# A nanobody against a bacterial conserved domain protein

Target, a bacterial conserved domain protein (possibly one domain of it): MQLRYPIDLTIEEYNEQKAWEHAELDHCPFHPEGGCDLARHGTYPRKFPEYCLVPRWYCPSAHKTISLLPDFLASRFPEL

Starting binder, a 112-residue nanobody (VHH): EVQLVESGGGLVQAGGSLRLSCVASGIGASVDNMAWYRQPPGNERDWVATISRKQILYADSVKGRFTVSRDNAKNTLYLQMNSLEPEDTATYYCWDWDRKIWGQGTLVTVSS

Here is the predicted structure of the unmutated complex.
């Protein structure tokens, strides 16, 4: 699941500040009432428009990853 | 005890706009850590947007069309919905992450 993260940084500023380290996801969108043990699950790379890292979380109860995409990244198109 | 009341729903043509409101009332009411969810007819409740103390997050399907905001002086959460599509037809609920309470919902119907 990709969440859109409005950010006022350029991709250069994002990389310089390592802004993925400061990204937060306090609540699981799949479990508003809680109980899912949502946890930080590292990062993954994006190469366009420039190399950067995307932070992600894992929800064990939903068996799904959740990524915070800064606005300067395109949404991932479905891989057929 | 805090209550959440949504309003602003209705029937609108595709391509149109609506602004939803959610008023928090009662002793200690606040809108510091809120979300919008929606439930399409016959479907599960889906997350739309979060507005917390530090950040705003959107579902990919609504990004660029919907804007969440708040007025802390009025204890009111807003959802501005532009470029509405028939797929946006749902009952819209506000949710308080801190208090774990739902509003009653407001129905949005988008006709083609």
């Amino acid at each position: 699941m990709q969440l859109r993260y409005p950010i006022d940084l350029t991709i250069e500023e994002y990389n310089e500040q390592k802004a993925w380290e400061h990204a937060e996801l306090d609540h699981c969108p799949f479990h508003p009432e809680g109980g899912c043990d949502l946890a930080r699950h590292g990062t993954y790379p994006r190469k366009f428009p420039e190399y950067c890292l995307v932070p992600r979380w894992y929800c064990p109860s939903a068996h799904k990853t959740i990524s915070l995409l800064p606005d300067f990244l395109a949404s991932r198109f479905p891989e057929l | 005890e805090v209550q959440l009341v949504e309003s602003g729903g209705g029937l609108v043509q595709a391509g149109g706009s609506l602004r939803l409101s959610c008023v928090a009332s009662g002793i200690g009411a606040s809108v510091d850590n809120m979300a919008w969810y929606r439930q399409p007819p016959g479907n599960e409740r889906d997350w739309v947007a979060t507005i917390s103390r530090k950040q705003i997050l959107y579902a990919d399907s609504v990004k660029g069309r919907f804007t969440v905001s708040r007025d802390n002086a009025k204890n009111t959460l807003y959802l501005q919905m532009n470029s509405l599509e028939p797929e946006d037809t749902a009952t819209y609920y506000c949710w308080d992450w801190d208090r774990k309470i739902w509003g009653q919902g407001t129905l949005v119907t988008v006709s083609s």

The site had two parts. The target's strands, including Met1 to Pro6, Leu68 and Asp71, faced the binder's CDR2 and nearby framework. A target loop running from Glu24 to Glu33 met all three CDRs and several framework aromatics.

Numbering is sequential along each chain, and residues belong to the binder unless marked as the target's. A script chose the substitutions, applying each step to the best design so far. All structures and outcomes were computed predictions, untested by experiment.

## The loop face and the strand pairing

In step 1, p.Asn33Lys + p.Trp97Val was predicted to be an affinity-reducing change, and the starting design was retained. Asn33 in CDR1 had hydrogen-bonded to target His27, whereas Lys33 lay against target Asp26. In CDR3, Trp97 had covered target His27 and Pro32, but the smaller valine reached only the histidine. New hydrogen bonds from Tyr37 and Ser52 apparently did not compensate, and neither substitution could be blamed alone.

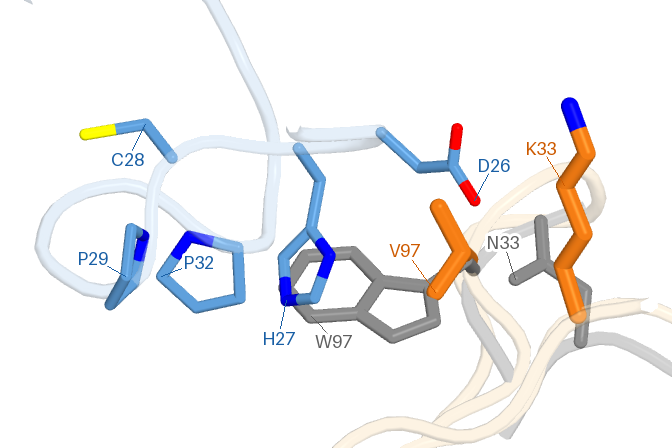
Substitutions p.Asn33Lys + p.Trp97Val, with old side chains in gray, new ones in orange, and target Asp26, His27, Pro32 and neighbours in blue. These views use one predicted model apiece and draw its polar contacts as dashes; a bond that most other predictions lack is treated as absent in the text.

Step 2, p.Tyr58Trp, was classed as affinity-enhancing in the prediction and was carried forward. Both residues at this CDR2 position made a backbone-to-backbone hydrogen bond with target Arg4. Tyrosine had packed only against target Pro6, while tryptophan spread across target Arg4, Tyr5, Pro6 and Asp71, suggesting that its broader ring fitted this surface better. Framework Asp60 also gained a backbone hydrogen bond with target Gln2, although Leu57 lost touch with target Leu68.

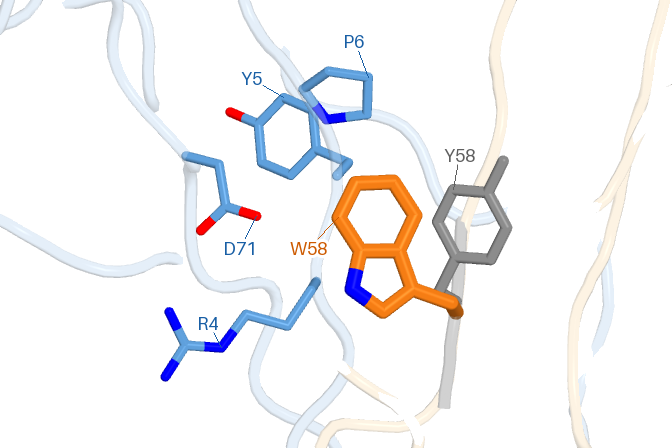
Substitution p.Tyr58Trp beside target Arg4, Tyr5, Pro6 and Asp71.

In step 3, p.Trp95Lys was expected to impair binding severely and was discarded. Trp95 in CDR3 had rested on target Pro32 and Glu33. A lysine might in principle pair with that glutamate, but the variant could not be placed reliably on the target. Losing a flat ring against the proline was a plausible cause.

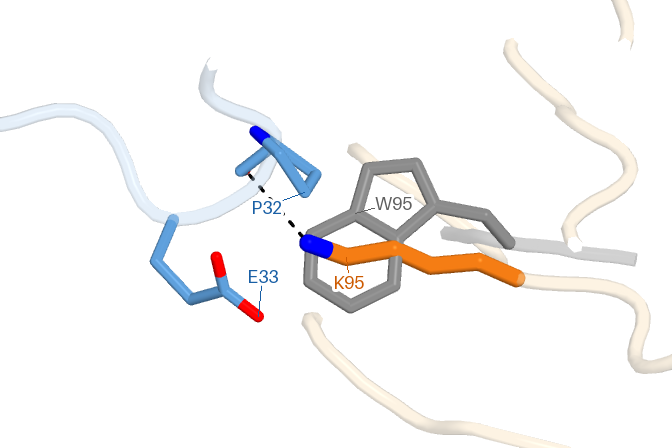
Substitution p.Trp95Lys with target Pro32 and Glu33.

For step 4, p.Ile56Trp + p.Trp97Glu, computed affinity was far lower than for the best design so far. Ile56 in CDR2 had only grazed target Arg4 to Pro6, while Trp97 had lain against target His27 and Pro32. No dependable binding arrangement emerged, so added bulk at one position could not be separated from the exchange of a ring for a charge at the other.

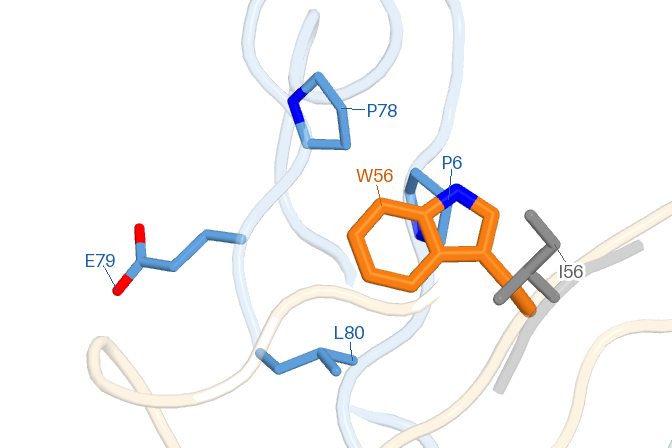
Substitution p.Ile56Trp with target Pro6, Pro78, Glu79 and Leu80.

## CDR2 along the target's strands

After p.Leu57Asp + p.Trp58Tyr in step 5, the binder was predicted to hold the target far more loosely, and its position became uncertain. Leu57 had packed against target Tyr5, a setting likely to be unfavorable for a carboxylate that prefers water. The pair also removed the broad ring gained in step 2, so either substitution could have contributed.

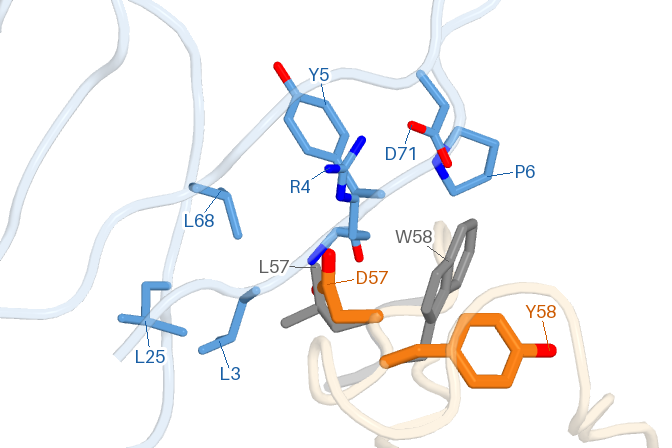
Substitutions p.Leu57Asp + p.Trp58Tyr overlaid on the earlier design's pose, near target Arg4, Tyr5, Pro6, Leu68 and Asp71.

In step 6, p.Lys54Arg + p.Ala59Ile was an affinity-enhancing change in the modelled complex, and both substitutions were kept. Lys54 had by then only brushed target Glu24, whereas Arg54 formed salt bridges with both Glu24 and Asp26 of the target loop. Ala59 had made slight contact with target Gln2, and the larger isoleucine packed against target Met1. Ile56, Leu57 and Asp60 also settled against target Pro6, Leu68 and Leu69, respectively. The gain could have come from charge pairing, hydrophobic packing or both.

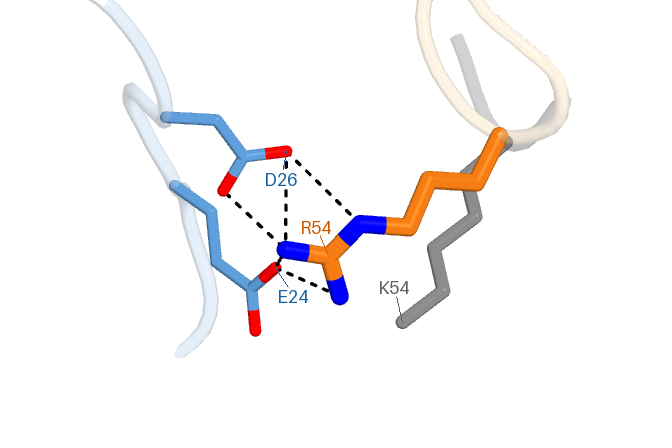
Substitution p.Lys54Arg with target Glu24 and Asp26.

Step 7, p.Trp58Arg, was classed as strongly affinity-reducing in the prediction. Arginine preserved the backbone bond to target Arg4 and added a salt bridge to target Asp71, but the tryptophan's packing disappeared, as did the contact between Asp60 and target Leu69. A charge pair seemed a poor replacement for broad aromatic coverage.

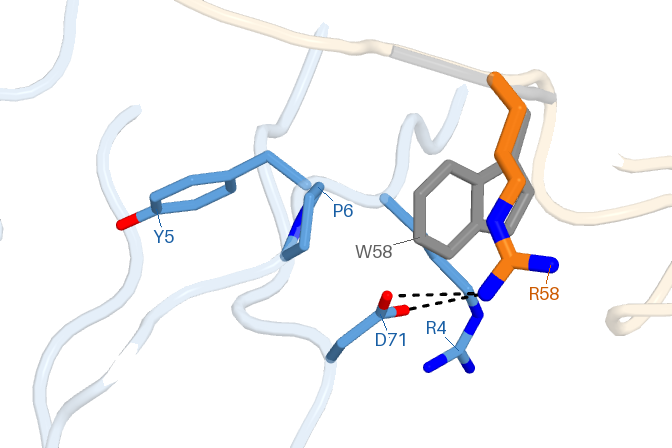
Substitution p.Trp58Arg beside target Arg4, Tyr5, Pro6 and Asp71.

In step 8, p.Leu57Met made little difference to predicted binding, and leucine stayed. Leucine had touched target Tyr5 and Leu68, while methionine touched target Leu25 and Leu68. Ile56 and Asp60 lost some packing, but this hydrophobic patch appeared to accept either side chain.

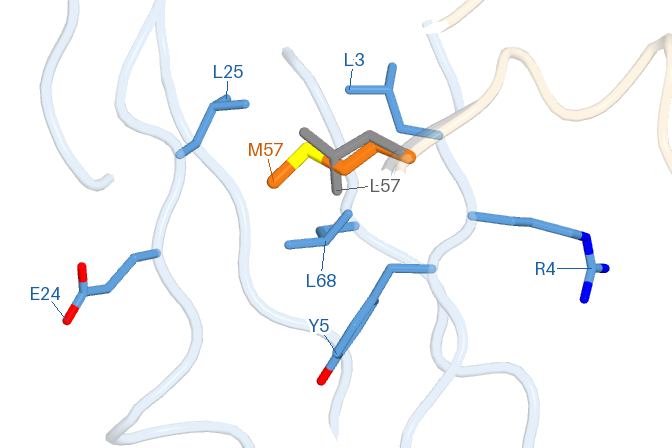
Substitution p.Leu57Met among target residues including Tyr5, Leu25 and Leu68.

For step 9, p.Ile59Tyr, computed affinity was lower than for the best design so far. Both side chains lay against target Met1, so the contacts did not explain the drop. The larger, more rigid ring may have fitted less comfortably.

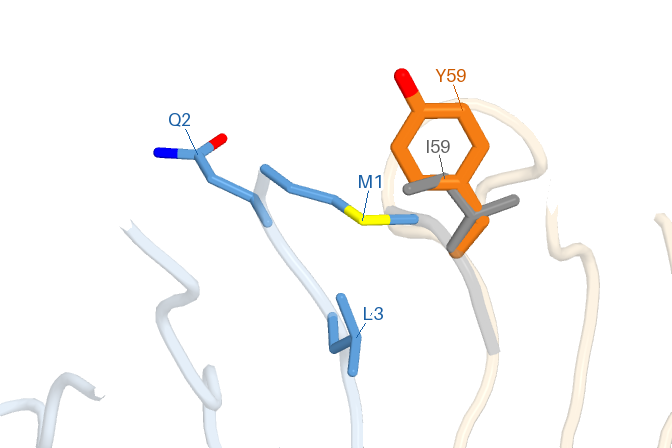
Substitution p.Ile59Tyr with target Met1, Gln2 and Leu3.

After p.Ile56Trp in step 10, the binder was expected to grip the target more loosely. Tryptophan kept the isoleucine's contact with target Pro6 and also reached target Phe77, but neighbouring Leu57 came away from target Leu68. The extra bulk may have bought a new contact at the expense of how CDR2 was seated.

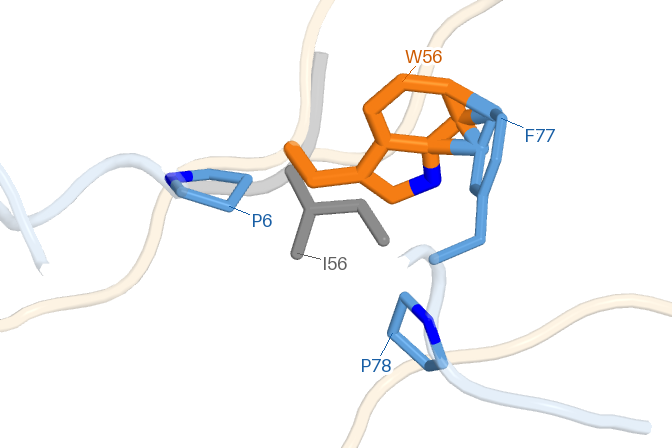
Substitution p.Ile56Trp with target Pro6, Phe77 and Pro78.

In step 11, p.Ile59Leu was predicted to be an affinity-neutral change and was not adopted. Leucine met target Met1 as isoleucine had. Set beside the tyrosine result, this suggested that a medium-sized aliphatic side chain mattered more than where it branched.

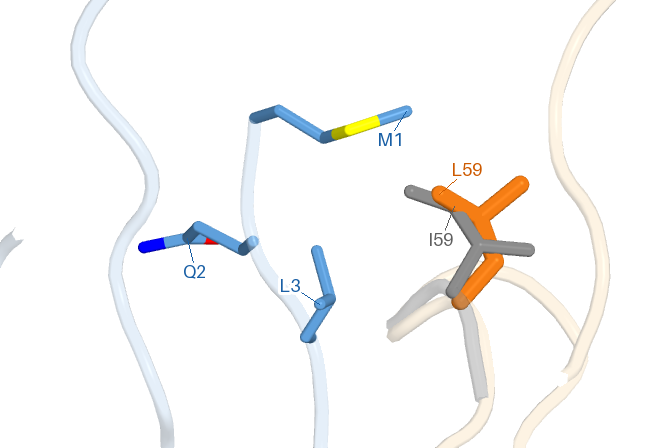
Substitution p.Ile59Leu with target Met1, Gln2 and Leu3.

## Around target His27 and Pro6

Step 12, p.Trp97Leu, fell into the affinity-reducing class when modelled. Like valine earlier, leucine kept the contact with target His27 but did not reach target Pro32. Asn33 lost its hydrogen bond and Leu57 its packing, while Thr50 and Trp95 gained hydrogen bonds to the target loop. This single substitution supported the idea that position 97 benefited from a ring wide enough to span both target residues.

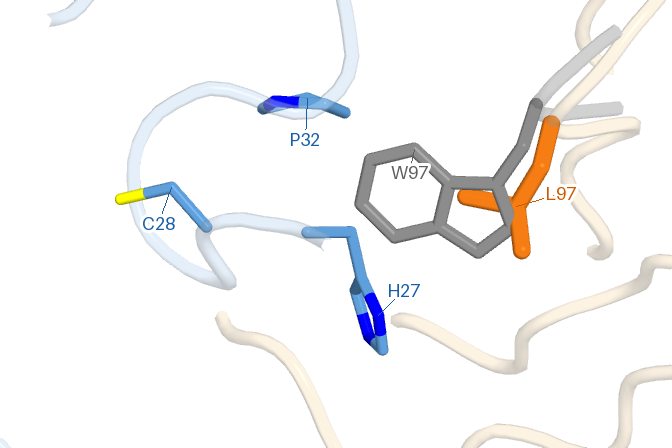
Substitution p.Trp97Leu with target His27, Cys28 and Pro32.

In step 13, p.Ile56Val + p.Ile59Leu left expected binding about the same, and both isoleucines stayed. Val56 still rested on target Pro6, and Leu59 on target Met1. Modest aliphatic exchanges appeared to be tolerated on either side of Trp58.

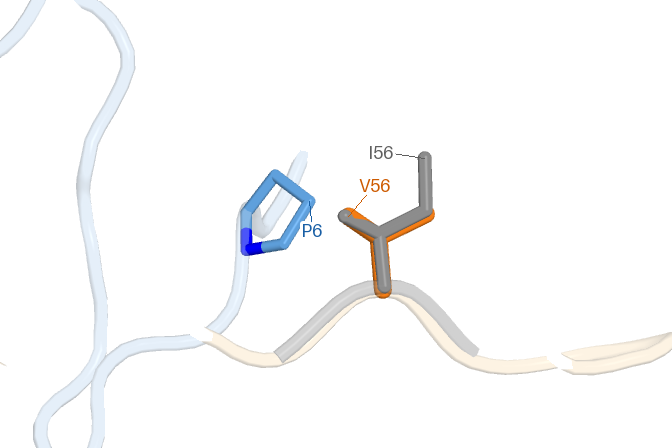
Substitution p.Ile56Val beside target Pro6.

For step 14, p.Trp58Tyr, predicted affinity was far lower than for the best design so far. The backbone bond to target Arg4 survived, but the ring's packing shrank to target Pro6 alone. A salt bridge from framework Lys63 to target Asp71 evidently did not make up for it. The reversion reinforced the reading of step 2.

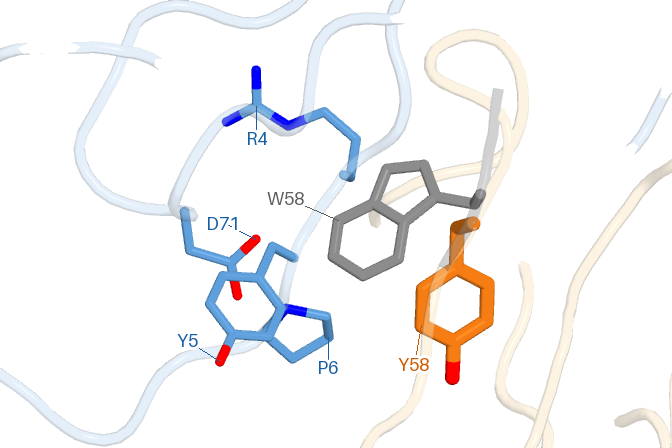
Substitution p.Trp58Tyr beside target Arg4, Tyr5, Pro6 and Asp71.

After p.Ile56Met + p.Ile59Thr in step 15, the modelled binder held the target less tightly. Methionine maintained the contact with target Pro6, but the smaller, polar threonine only skimmed target Met1 and Gln2. Lost hydrophobic packing at position 59 was a reasonable explanation, although neither substitution was tested alone.

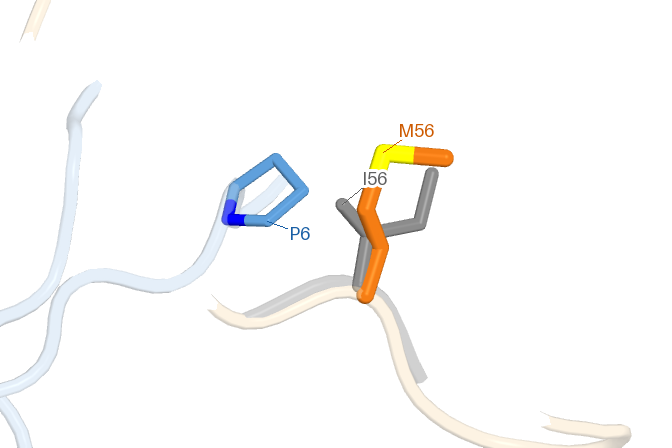
Substitution p.Ile56Met beside target Pro6.

In step 16, p.Asn33Gly was computed to be an affinity-enhancing change and was carried forward. Glycine gave up the hydrogen bond to target His27 and made no lasting contact of its own. However, Arg54 and Gln55 now packed against target Asp26, and Gln55 hydrogen-bonded to that residue's backbone. Removing the side chain may have let CDR2 settle closer to the target loop.

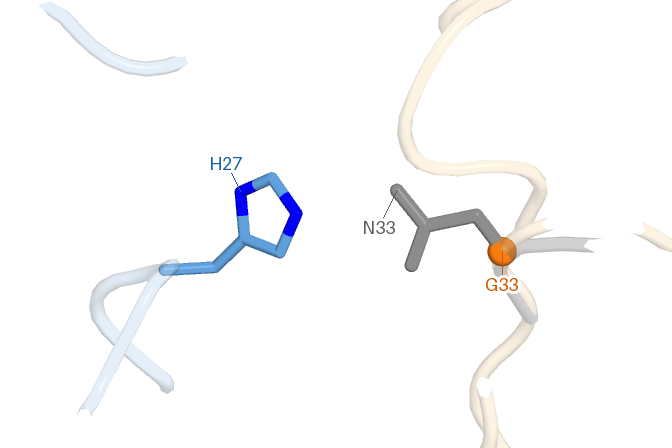
Substitution p.Asn33Gly with target His27.

Step 17 applied p.Trp58Tyr to the Gly33 design, and the prediction classed it as strongly affinity-reducing, so tryptophan stayed. Tyrosine again kept the backbone bond and the contact with target Pro6 but lost the packing against target Arg4, Tyr5 and Asp71. The newly gained contacts with target Asp26 also vanished, suggesting that Trp58 helped to position the rest of CDR2.

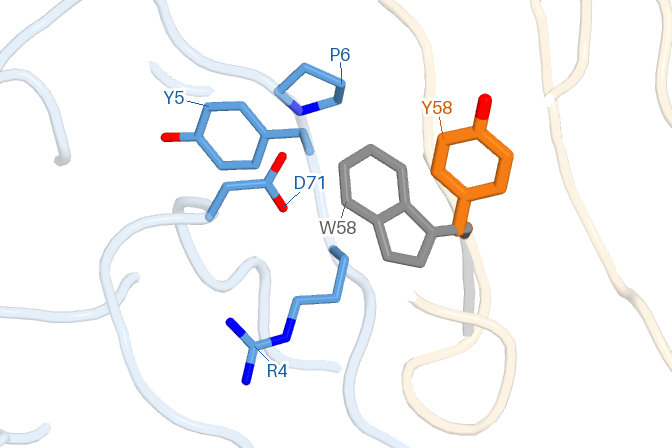
Substitution p.Trp58Tyr with target Arg4, Tyr5, Pro6 and Asp71.

## The whole interface

The best design overall came from step 16 and carried p.Asn33Gly + p.Lys54Arg + p.Tyr58Trp + p.Ala59Ile. It was predicted to bind far better than the starting design, with a confidently modelled interface.

Final sequence: EVQLVESGGGLVQAGGSLRLSCVASGIGASVDGMAWYRQPPGNERDWVATISRRQILWIDSVKGRFTVSRDNAKNTLYLQMNSLEPEDTATYYCWDWDRKIWGQGTLVTVSS

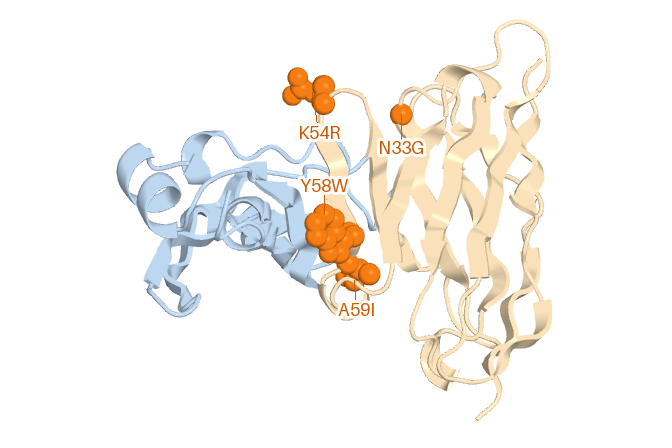
The final complex, with the target in pale blue, the binder in pale orange and side chains that differ from the start as orange spheres.

Along the target's strands, the predictions favored tryptophan at position 58, backbone-paired with target Arg4 and covering the surface around it. They favored medium-sized hydrophobic neighbours: isoleucine or valine at 56, leucine or methionine at 57, and isoleucine or leucine at 59. Asp60, which was never varied, extended the backbone pairing and formed a salt bridge with target Arg4.

At the target loop, the predictions favored keeping Trp95 and Trp97, which surrounded target Pro32 together with the unvaried Tyr37 and Trp102. They also favored glycine at 33. Arginine at 54 complemented target Glu24 and Asp26, although its benefit was seen only together with Ile59.

The substitutions to avoid, by these predictions, were tyrosine or arginine at 58, lysine at 95, a smaller side chain at 97, and bulky aromatics at 56 or 59. Lys33, Asp57 and Thr59 were also suspect, but appeared only in paired substitutions.